# Mutating a minibinder against V-type ATPase subunit E

The starting design is an 86-residue minibinder with three helices, modelled against subunit E of the V-type proton ATPase from Synergistales. All structures and binding effects described here are computed, not measured.

Target sequence: MSLAEIKKKIETEARTEADAILAEARAEADRIKKEAEKEIKSIEGTYGERFSSEQPEILRRRKIVASLDVNRIELGIKQQAISESFKGAVNQLAGLSKDKYLSLAEKLLLKSVESGDEAVLVSPEEKHITAEWLSGFNEKHGKKLTLGEKRIKASGGFVLKSGNIETNCTWEMLVRWIRDDLEAEVAKRLFSA

Starting binder sequence: GSFFRIFRILDPEALAVIIEALIKSTKKLIREVEEEQKELKEKMKKNGGDDEKSRQILEALKEMLKVLRKILKILEVILKEIKKAM

Co-folded model of the target and the binder:
Amino acid sequence: MSLAEIKKKIETEARTEADAILAEARAEADRIKKEAEKEIKSIEGTYGERFSSEQPEILRRRKIVASLDVNRIELGIKQQAISESFKGAVNQLAGLSKDKYLSLAEKLLLKSVESGDEAVLVSPEEKHITAEWLSGFNEKHGKKLTLGEKRIKASGGFVLKSGNIETNCTWEMLVRWIRDDLEAEVAKRLFSA
Amino acid sequence: GSFFRIFRILDPEALAVIIEALIKSTKKLIREVEEEQKELKEKMKKNGGDDEKSRQILEALKEMLKVLRKILKILEVILKEIKKAM
Repeated sequence: MSLAEIKKKIETEARTEADAILAEARAEADRIKKEAEKEIKSIEGTYGERFSSEQPEILRRRKIVASLDVNRIELGIKQQAISESFKGAVNQLAGLSKDKYLSLAEKLLLKSVESGDEAVLVSPEEKHITAEWLSGFNEKHGKKLTLGEKRIKASGGFVLKSGNIETNCTWEMLVRWIRDDLEAEVAKRLFSA
Repeated sequence: GSFFRIFRILDPEALAVIIEALIKSTKKLIREVEEEQKELKEKMKKNGGDDEKSRQILEALKEMLKVLRKILKILEVILKEIKKAM
């Protein structure tokens, strides 16, 4: 057996062993998941049997507690509706037309630029804030901004960097920054009506 | 109110874009919840579905729709107010 044949055999055996380890891990994860699902169903069944066997007074107390839980669920529904609307707004901003997207970005840049030579950091998936667009912005507004090499995690918008200072102007932060004022105003009008 | 304080922090045009995004998000969410409500009603019909959990979920979806429709109206009023300031 040649040295090359020995090396290939060792490499093949290592790959086979790695695949077996991964397959075993996947099978164990599946077993754990199925056991958890079975346990949840067993708990649900026991809970149902418990209710059917309880004394009338205890059943009445349980209905009172359930009514209180429904009231808390109702408040949670209102909060969830508000939260989901704001979450969806980030996605809508990410999906803005090029013109609307860049118009918003321009307004945010004008509000956030201080020195005029900041680095503009964008996500790897950024499609609208380009070096060409930024060059046009610089010419129009007398600025010297550059696209930074560092990438950020965002659905859209940018981070401005000047030395060690970073100003977050991503869609996530913009929505979060506004959310406190708008959510309070929406909730005020929603509950007063 | 505190609504006019938002104008001082962010110009009206940028705020209008965000409110329009919220309106679009809310409209999409209304459609999604309406579809879930329809699908649950059909599922309950097929299964002779008079179980308490299905009725509780259906009631929760109904309440969520009521809230979302109110949110939509409030956002549309807010957008109108913002556009008057532009």

The binder's first helix rests on target Trp177, Asp181 and Leu182. Its second lays Ile18, Ala21 and Leu22 against a hydrophobic surface that includes target Phe86, Leu93, Leu174 and Ile178, while Ser25 and Thr26 hydrogen-bond to target Ser85. Its third covers target Ile77, Ala81, Val186 and Leu190.

Each variant is built from the best design so far, called the template, which is initially the starting design. Mutations are always in the binder.

## 1. L15V/I18N

With L15V/I18N installed, the design is predicted to be a far inferior binder. No reliable pose emerges. In the template, Leu15 only grazes target Ile178, whereas Ile18 packs against target Leu174 and Ile178. A polar amide on this hydrophobic patch is the likelier problem, although the mutations are not tested separately.

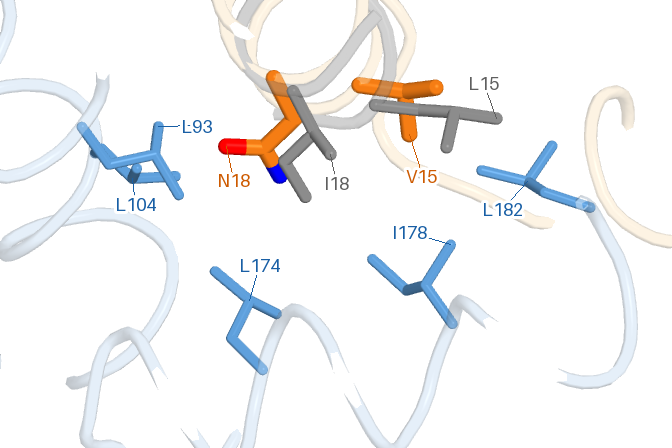
L15V/I18N overlaid on the template's pose near target Leu174 and Ile178, with old side chains gray, new ones orange and target residues blue. Each close-up shows one of several predicted models, with close polar atoms joined by dashes; the discussion ignores those that don't recur across predictions.

## 2. V33T/V67T

The modelled interaction of V33T/V67T gains strength over the template. Threonine keeps valine's branched shape but adds a hydroxyl. Thr67 retains the contacts with target Lys78 and Ala81 and also reaches target Leu190, while binder Leu29 picks up target Ser85. Position 33 makes no steady contact before or after. The added packing may explain the gain, and this variant becomes the template.

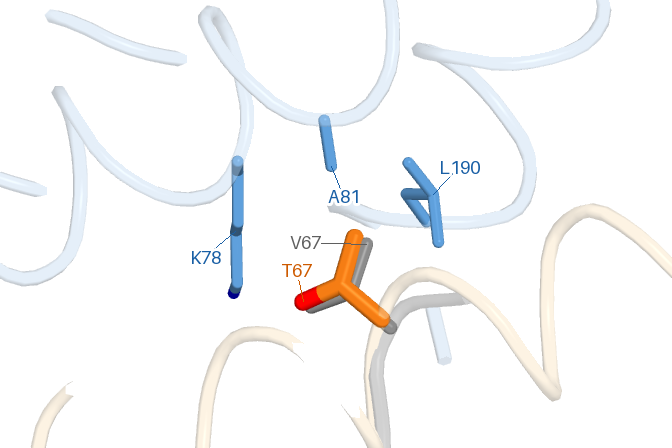
V67T beside target Lys78, Ala81 and Leu190, with the old binder overlaid on the new pose.

## 3. L29N/I57R

The L29N/I57R variant is predicted to be a weaker binder than the template. Leu29 packs against target Glu84 and Ser85, but Asn29 only brushes them, and neither residue at 57 holds a steady contact. The pose shifts, and binder Met64 and Ile71 lose target Ala81. Looser packing may be the cost, and the template stays.

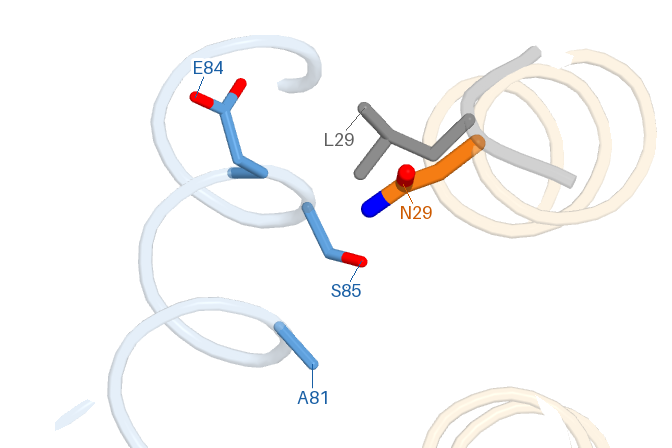
L29N beside target Ala81, Glu84 and Ser85.

## 4. L29N/M64A

Given L29N/M64A, the variant is expected to surpass the template. In a shifted pose, Asn29 now hydrogen-bonds to target Arg62, Ser85 and the backbone of Ala81. Ala64 keeps little of methionine's packing on target Ile77, Gln80 and Ala81.

The same asparagine accompanied a loss in variant 3, so its value appears to depend on context. Trimming Met64 may let the binder settle where the amide can find partners. Both mutations are carried forward.

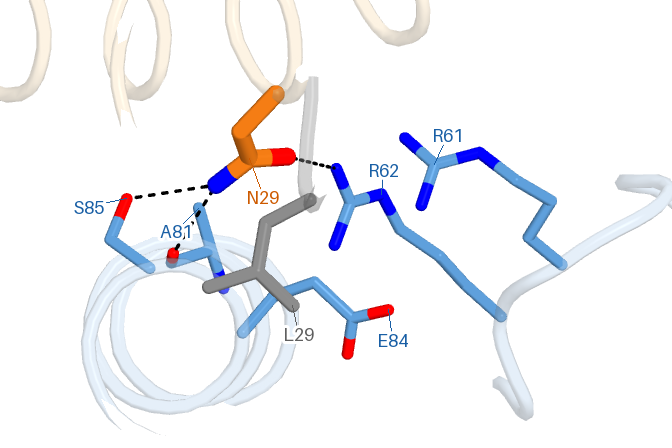
L29N among target Arg62, Ala81, Glu84 and Ser85.

## 5. R5K/A21Y/I74Y

Against the template, R5K/A21Y/I74Y loses heavily on predicted affinity. The model cannot place it with confidence. In the template, Arg5 forms salt bridges with target Asp180 and Asp181, Ala21 sits against target Leu93, and Ile74 against target Leu182. Lysine keeps the charge, but either bulky tyrosine could crowd the interface. No single mutation can be blamed.

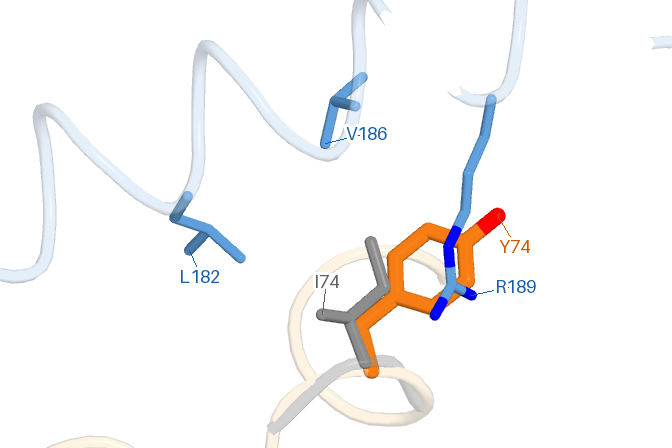
I74Y overlaid on the template's pose near target Leu182, Val186 and Arg189.

## 6. E39K/A60I

If E39K/A60I is applied, predicted binding goes down sharply. Reversing the charge at 39 removes a salt bridge to target Arg60. Ile60 keeps alanine's contact with target Ile77 but loses target Glu74. The pose moves, and binder Glu32 also gives up its salt bridge to target Arg61. Both lost charge pairing and added bulk could contribute.

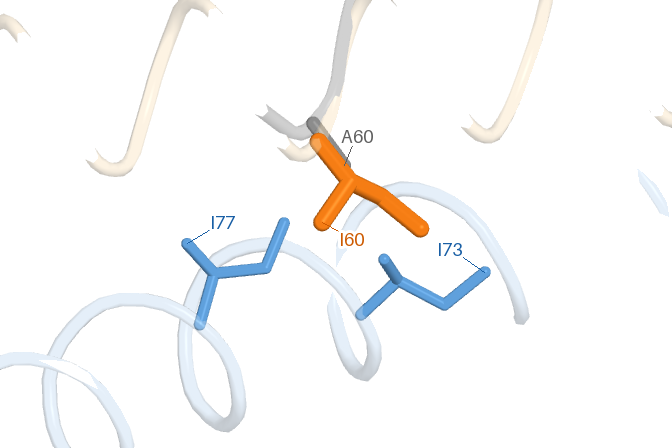
A60I near target Ile73 and Ile77, with the old binder overlaid on the new pose.

## 7. F4Y/R8E

With F4Y/R8E installed, the design is expected to prove a much poorer binder. Phe4 packs against target Ile178, Asp181 and Leu182, whereas Tyr4 finds no steady contact. Binder Arg5 also loses its backbone hydrogen bond to target Asp181. Position 8 has no steady contact in either form, but a new negative charge may be unwelcome near this acidic region.

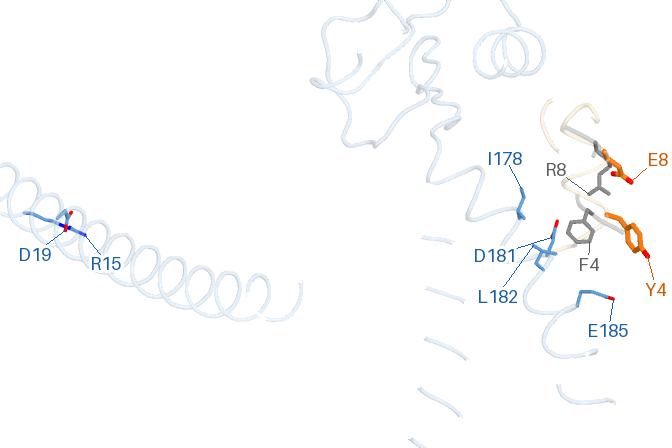
F4Y/R8E with target Ile178, Asp181, Leu182 and Glu185.

## 8. E39D/A60V

The modelled interaction of E39D/A60V loses considerable strength against the template. Aspartate keeps the negative charge but is shorter, and the salt bridge to target Arg60 disappears. Val60 packs on target Ile64 and Ile77 in a shifted pose. Like variant 6, this one both breaks the bridge and enlarges Ala60, so the two effects remain entangled.

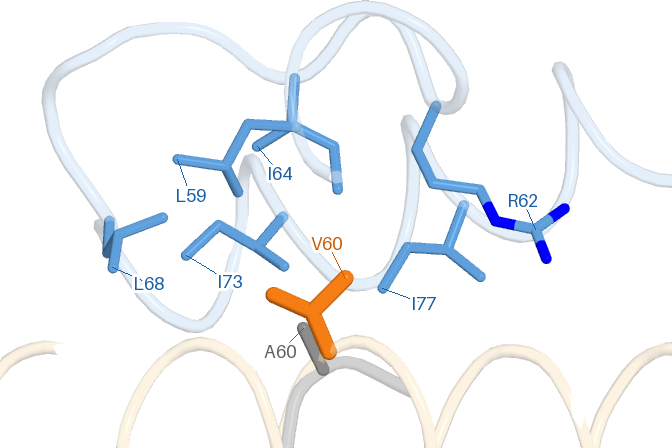
A60V near target Ile64, Ile73 and Ile77, with the old binder overlaid on the new pose.

## 9. F4W/R8W

The F4W/R8W variant is predicted to be much the weaker binder. Trp4 keeps target Asp181 and Leu182, loses Ile178, and reaches target Glu11, Ala14 and Glu185. Trp8 just skims target Lys7. The pose shifts, and binder Glu32 and Thr33 release target Arg61 and Arg62, respectively. The large rings seem to gain local contacts at the expense of distant ones.

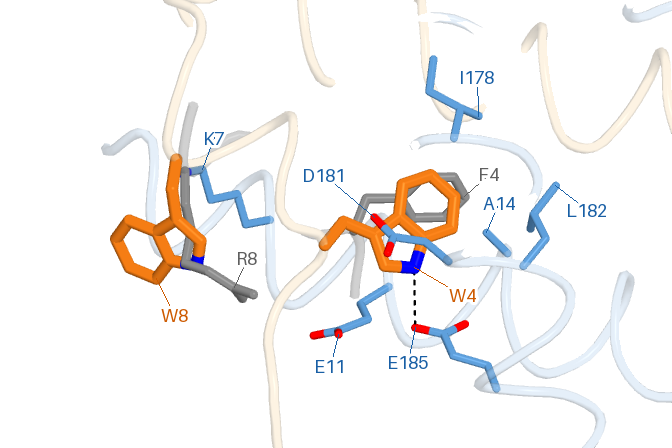
F4W/R8W with target Lys7, Glu11, Asp181 and Glu185, the old binder overlaid on the new pose.

## 10. R8H/E32Q/T33N

Given R8H/E32Q/T33N, the variant is expected to fall far short of the template. Neutral Gln32 loses the salt bridge to target Arg61. Asn33 lacks the hydrogen bonds that Thr33, in the current template, makes to target Arg61 and Arg62, and the pose shifts.

Losing these polar links is a plausible cause. However, every variant that replaces Arg8 fares badly, so that residue may matter too, even though neither it nor His8 steadily touches the target.

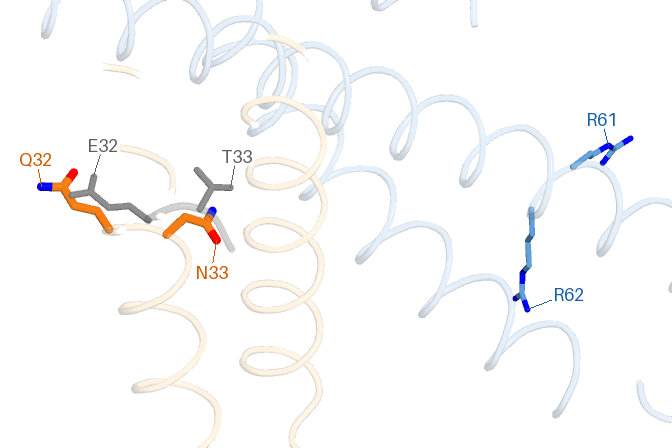
E32Q/T33N beside target Arg61 and Arg62.

## 11. D11P/Q56A/I78N

Against the template, D11P/Q56A/I78N wins on predicted affinity. Pro11 gives up aspartate's salt bridge to target Lys107, Ala56 keeps glutamine's contact with target Val70, and position 78 still has no steady partner.

These local contacts do not explain the gain. Proline may stiffen its loop, and other changes may help: binder Glu13 now packs on target Lys107, Phe3 on target Glu185, and Glu63 no longer lies close to the like-charged target Glu74. This variant becomes the template.

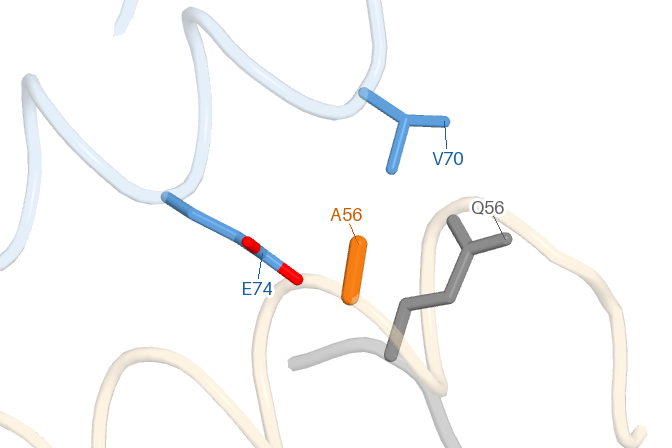
Q56A beside target Val70 and Glu74.

## 12. F3I/L10M/I18L

If F3I/L10M/I18L is applied, predicted binding stays about flat. Ile3 keeps target Glu185 but loses Asp181, while Met10 keeps target Leu108 and adds Leu174. Leu18 covers target Leu93, Leu174 and Ile178 just as isoleucine does. These hydrophobic exchanges appear to be tolerated together, but without a gain the template is retained.

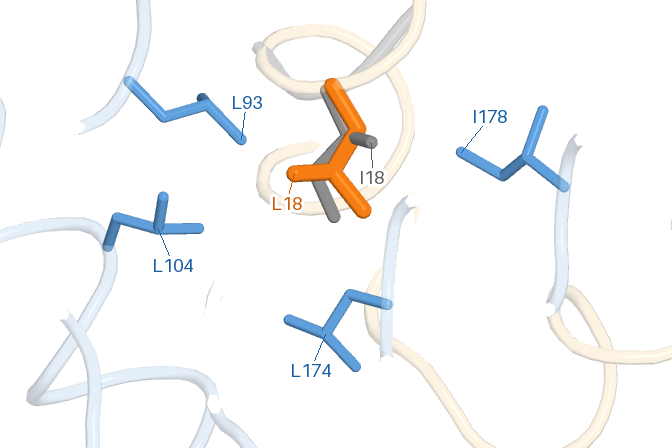
I18L among target Leu93, Leu174 and Ile178, with the old binder overlaid on the new pose.

## 13. F3I/L68F

With F3I/L68F installed, the design is predicted to be a far inferior binder. Ile3 again keeps only target Glu185. Phe68 touches target Ala81 as leucine does, but the pose shifts and binder Asn29 loses its hydrogen bonds to target Ala81 and Ser85. Because F3I was tolerated in variant 12, suspicion falls on the larger ring at 68.

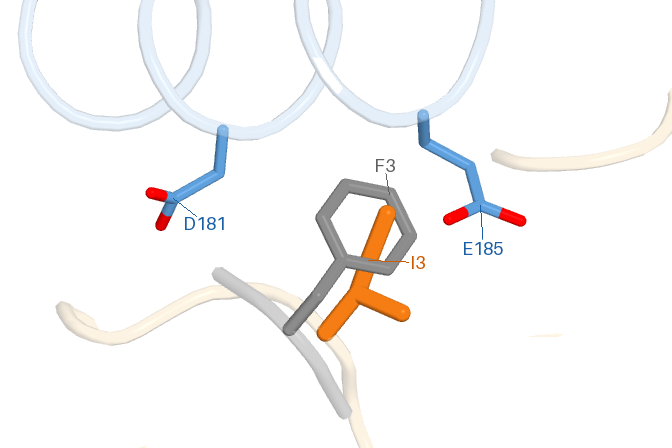
F3I beside target Asp181 and Glu185, with the old binder overlaid on the new pose.

## 14. I18L/L68F

The modelled interaction of I18L/L68F loses a great deal of strength against the template. Leu18 preserves its hydrophobic contacts and Phe68 still meets target Ala81, yet the pose moves and the same Asn29 hydrogen bonds break. L68F now accompanies a large loss with two different, previously tolerated partners, suggesting that the ring pushes the binder out of register.

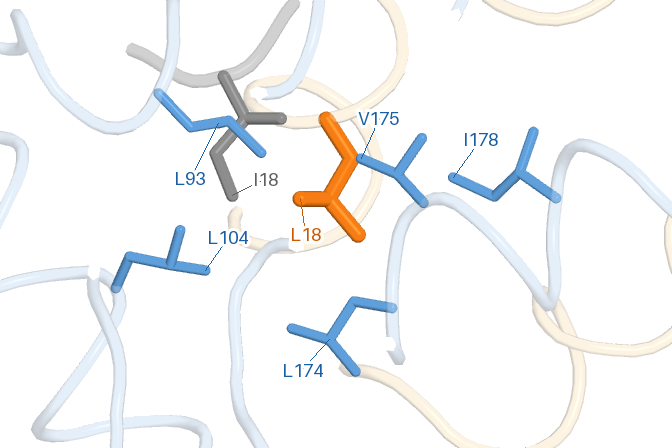
I18L among target Leu93, Leu174 and Ile178.

## 15. F4H/I18M

The F4H/I18M variant is predicted to be about as strong a binder as the template, which is kept. His4 loses phenylalanine's packing, while flexible Met18 holds isoleucine's contacts and extends to target Leu104 and Trp171. One change may offset the other. Alternatively, Phe4 may be dispensable, in which case the losses in variants 7 and 9 could owe more to replacing Arg8.

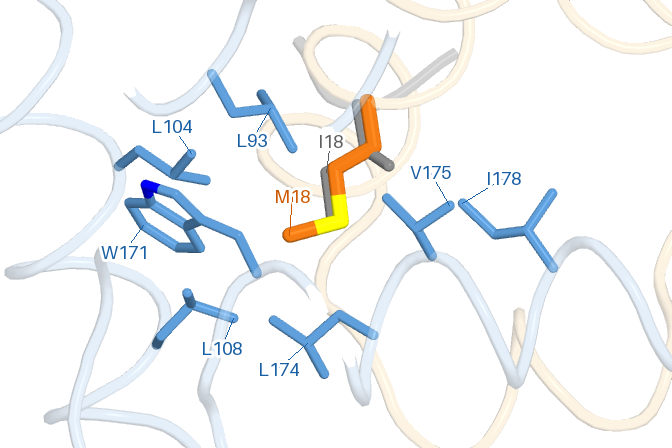
I18M among target Leu93, Leu104, Trp171, Leu174 and Ile178.

## 16. A21E/E52K

Given A21E/E52K, the variant is expected to fall far below the template. It has no dependable pose. In the template, Ala21 packs on target Leu93 and Glu52 on target Val70. Glutamate at 21 would press a larger, charged group against a hydrophobic residue. Together with variant 5, this suggests limited room there, although both variants carry other mutations.

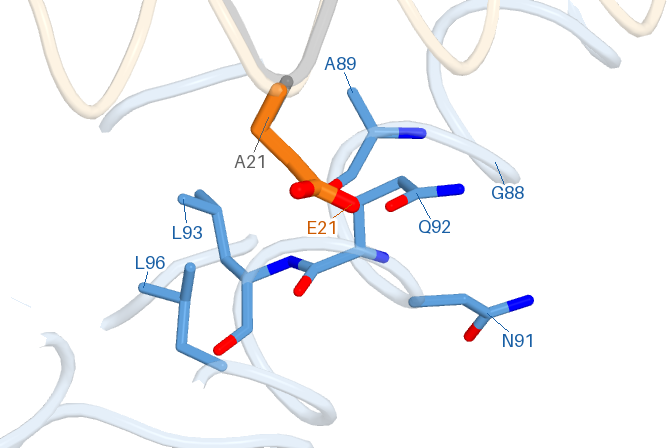
A21E overlaid on the template's pose near target Ala89, Gln92, Leu93 and Leu96.

## What this target wants from a binder

The best design is variant 11, which carries D11P/L29N/V33T/Q56A/M64A/V67T/I78N. It is predicted to bind far better than the starting design, and its interface is modelled with confidence.

Final binder sequence: GSFFRIFRILPPEALAVIIEALIKSTKKNIRETEEEQKELKEKMKKNGGDDEKSRAILEALKEALKTLRKILKILEVNLKEIKKAM

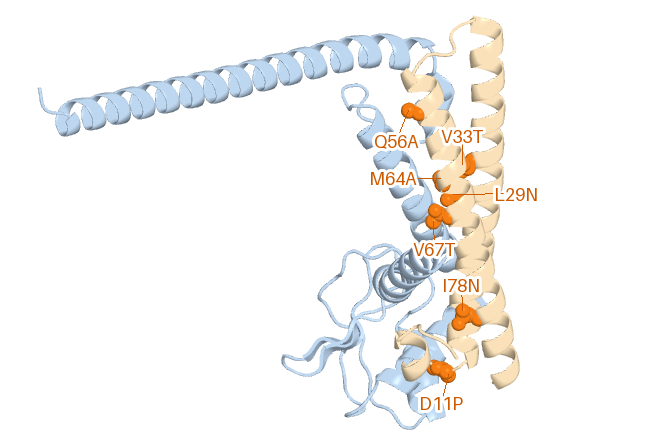
The final complex, with the target pale blue, the binder pale orange and side chains that differ from the start as orange spheres.

The predictions favor a hydrophobic center, with binder positions 6, 18 and 22 covering the patch formed by target Phe86, Leu93, Leu174 and Ile178. Position 18 appears to accept isoleucine, leucine or methionine. Nearby, binder Arg5 pairs with target Asp181, and Ile71, Ile74 and Leu75 pack on target Leu182.

They also favor polar side chains farther along the second helix. Binder Ser25, Thr26 and Asn29 hydrogen-bond around target Ser85, with Asn29 favored in the company of a small Ala64. Binder Glu32, Thr33 and Glu36 engage target Arg61 and Arg62, which call for acids and hydrogen-bond acceptors.

Changes to avoid, according to the predictions, are a polar residue at binder position 18, anything larger than alanine at 21 or 60, an aromatic ring at 68, and replacement of Arg8, Glu32, Thr33 or Glu39. Each warning is an inference from combined mutations, and the one for position 68 is the best supported.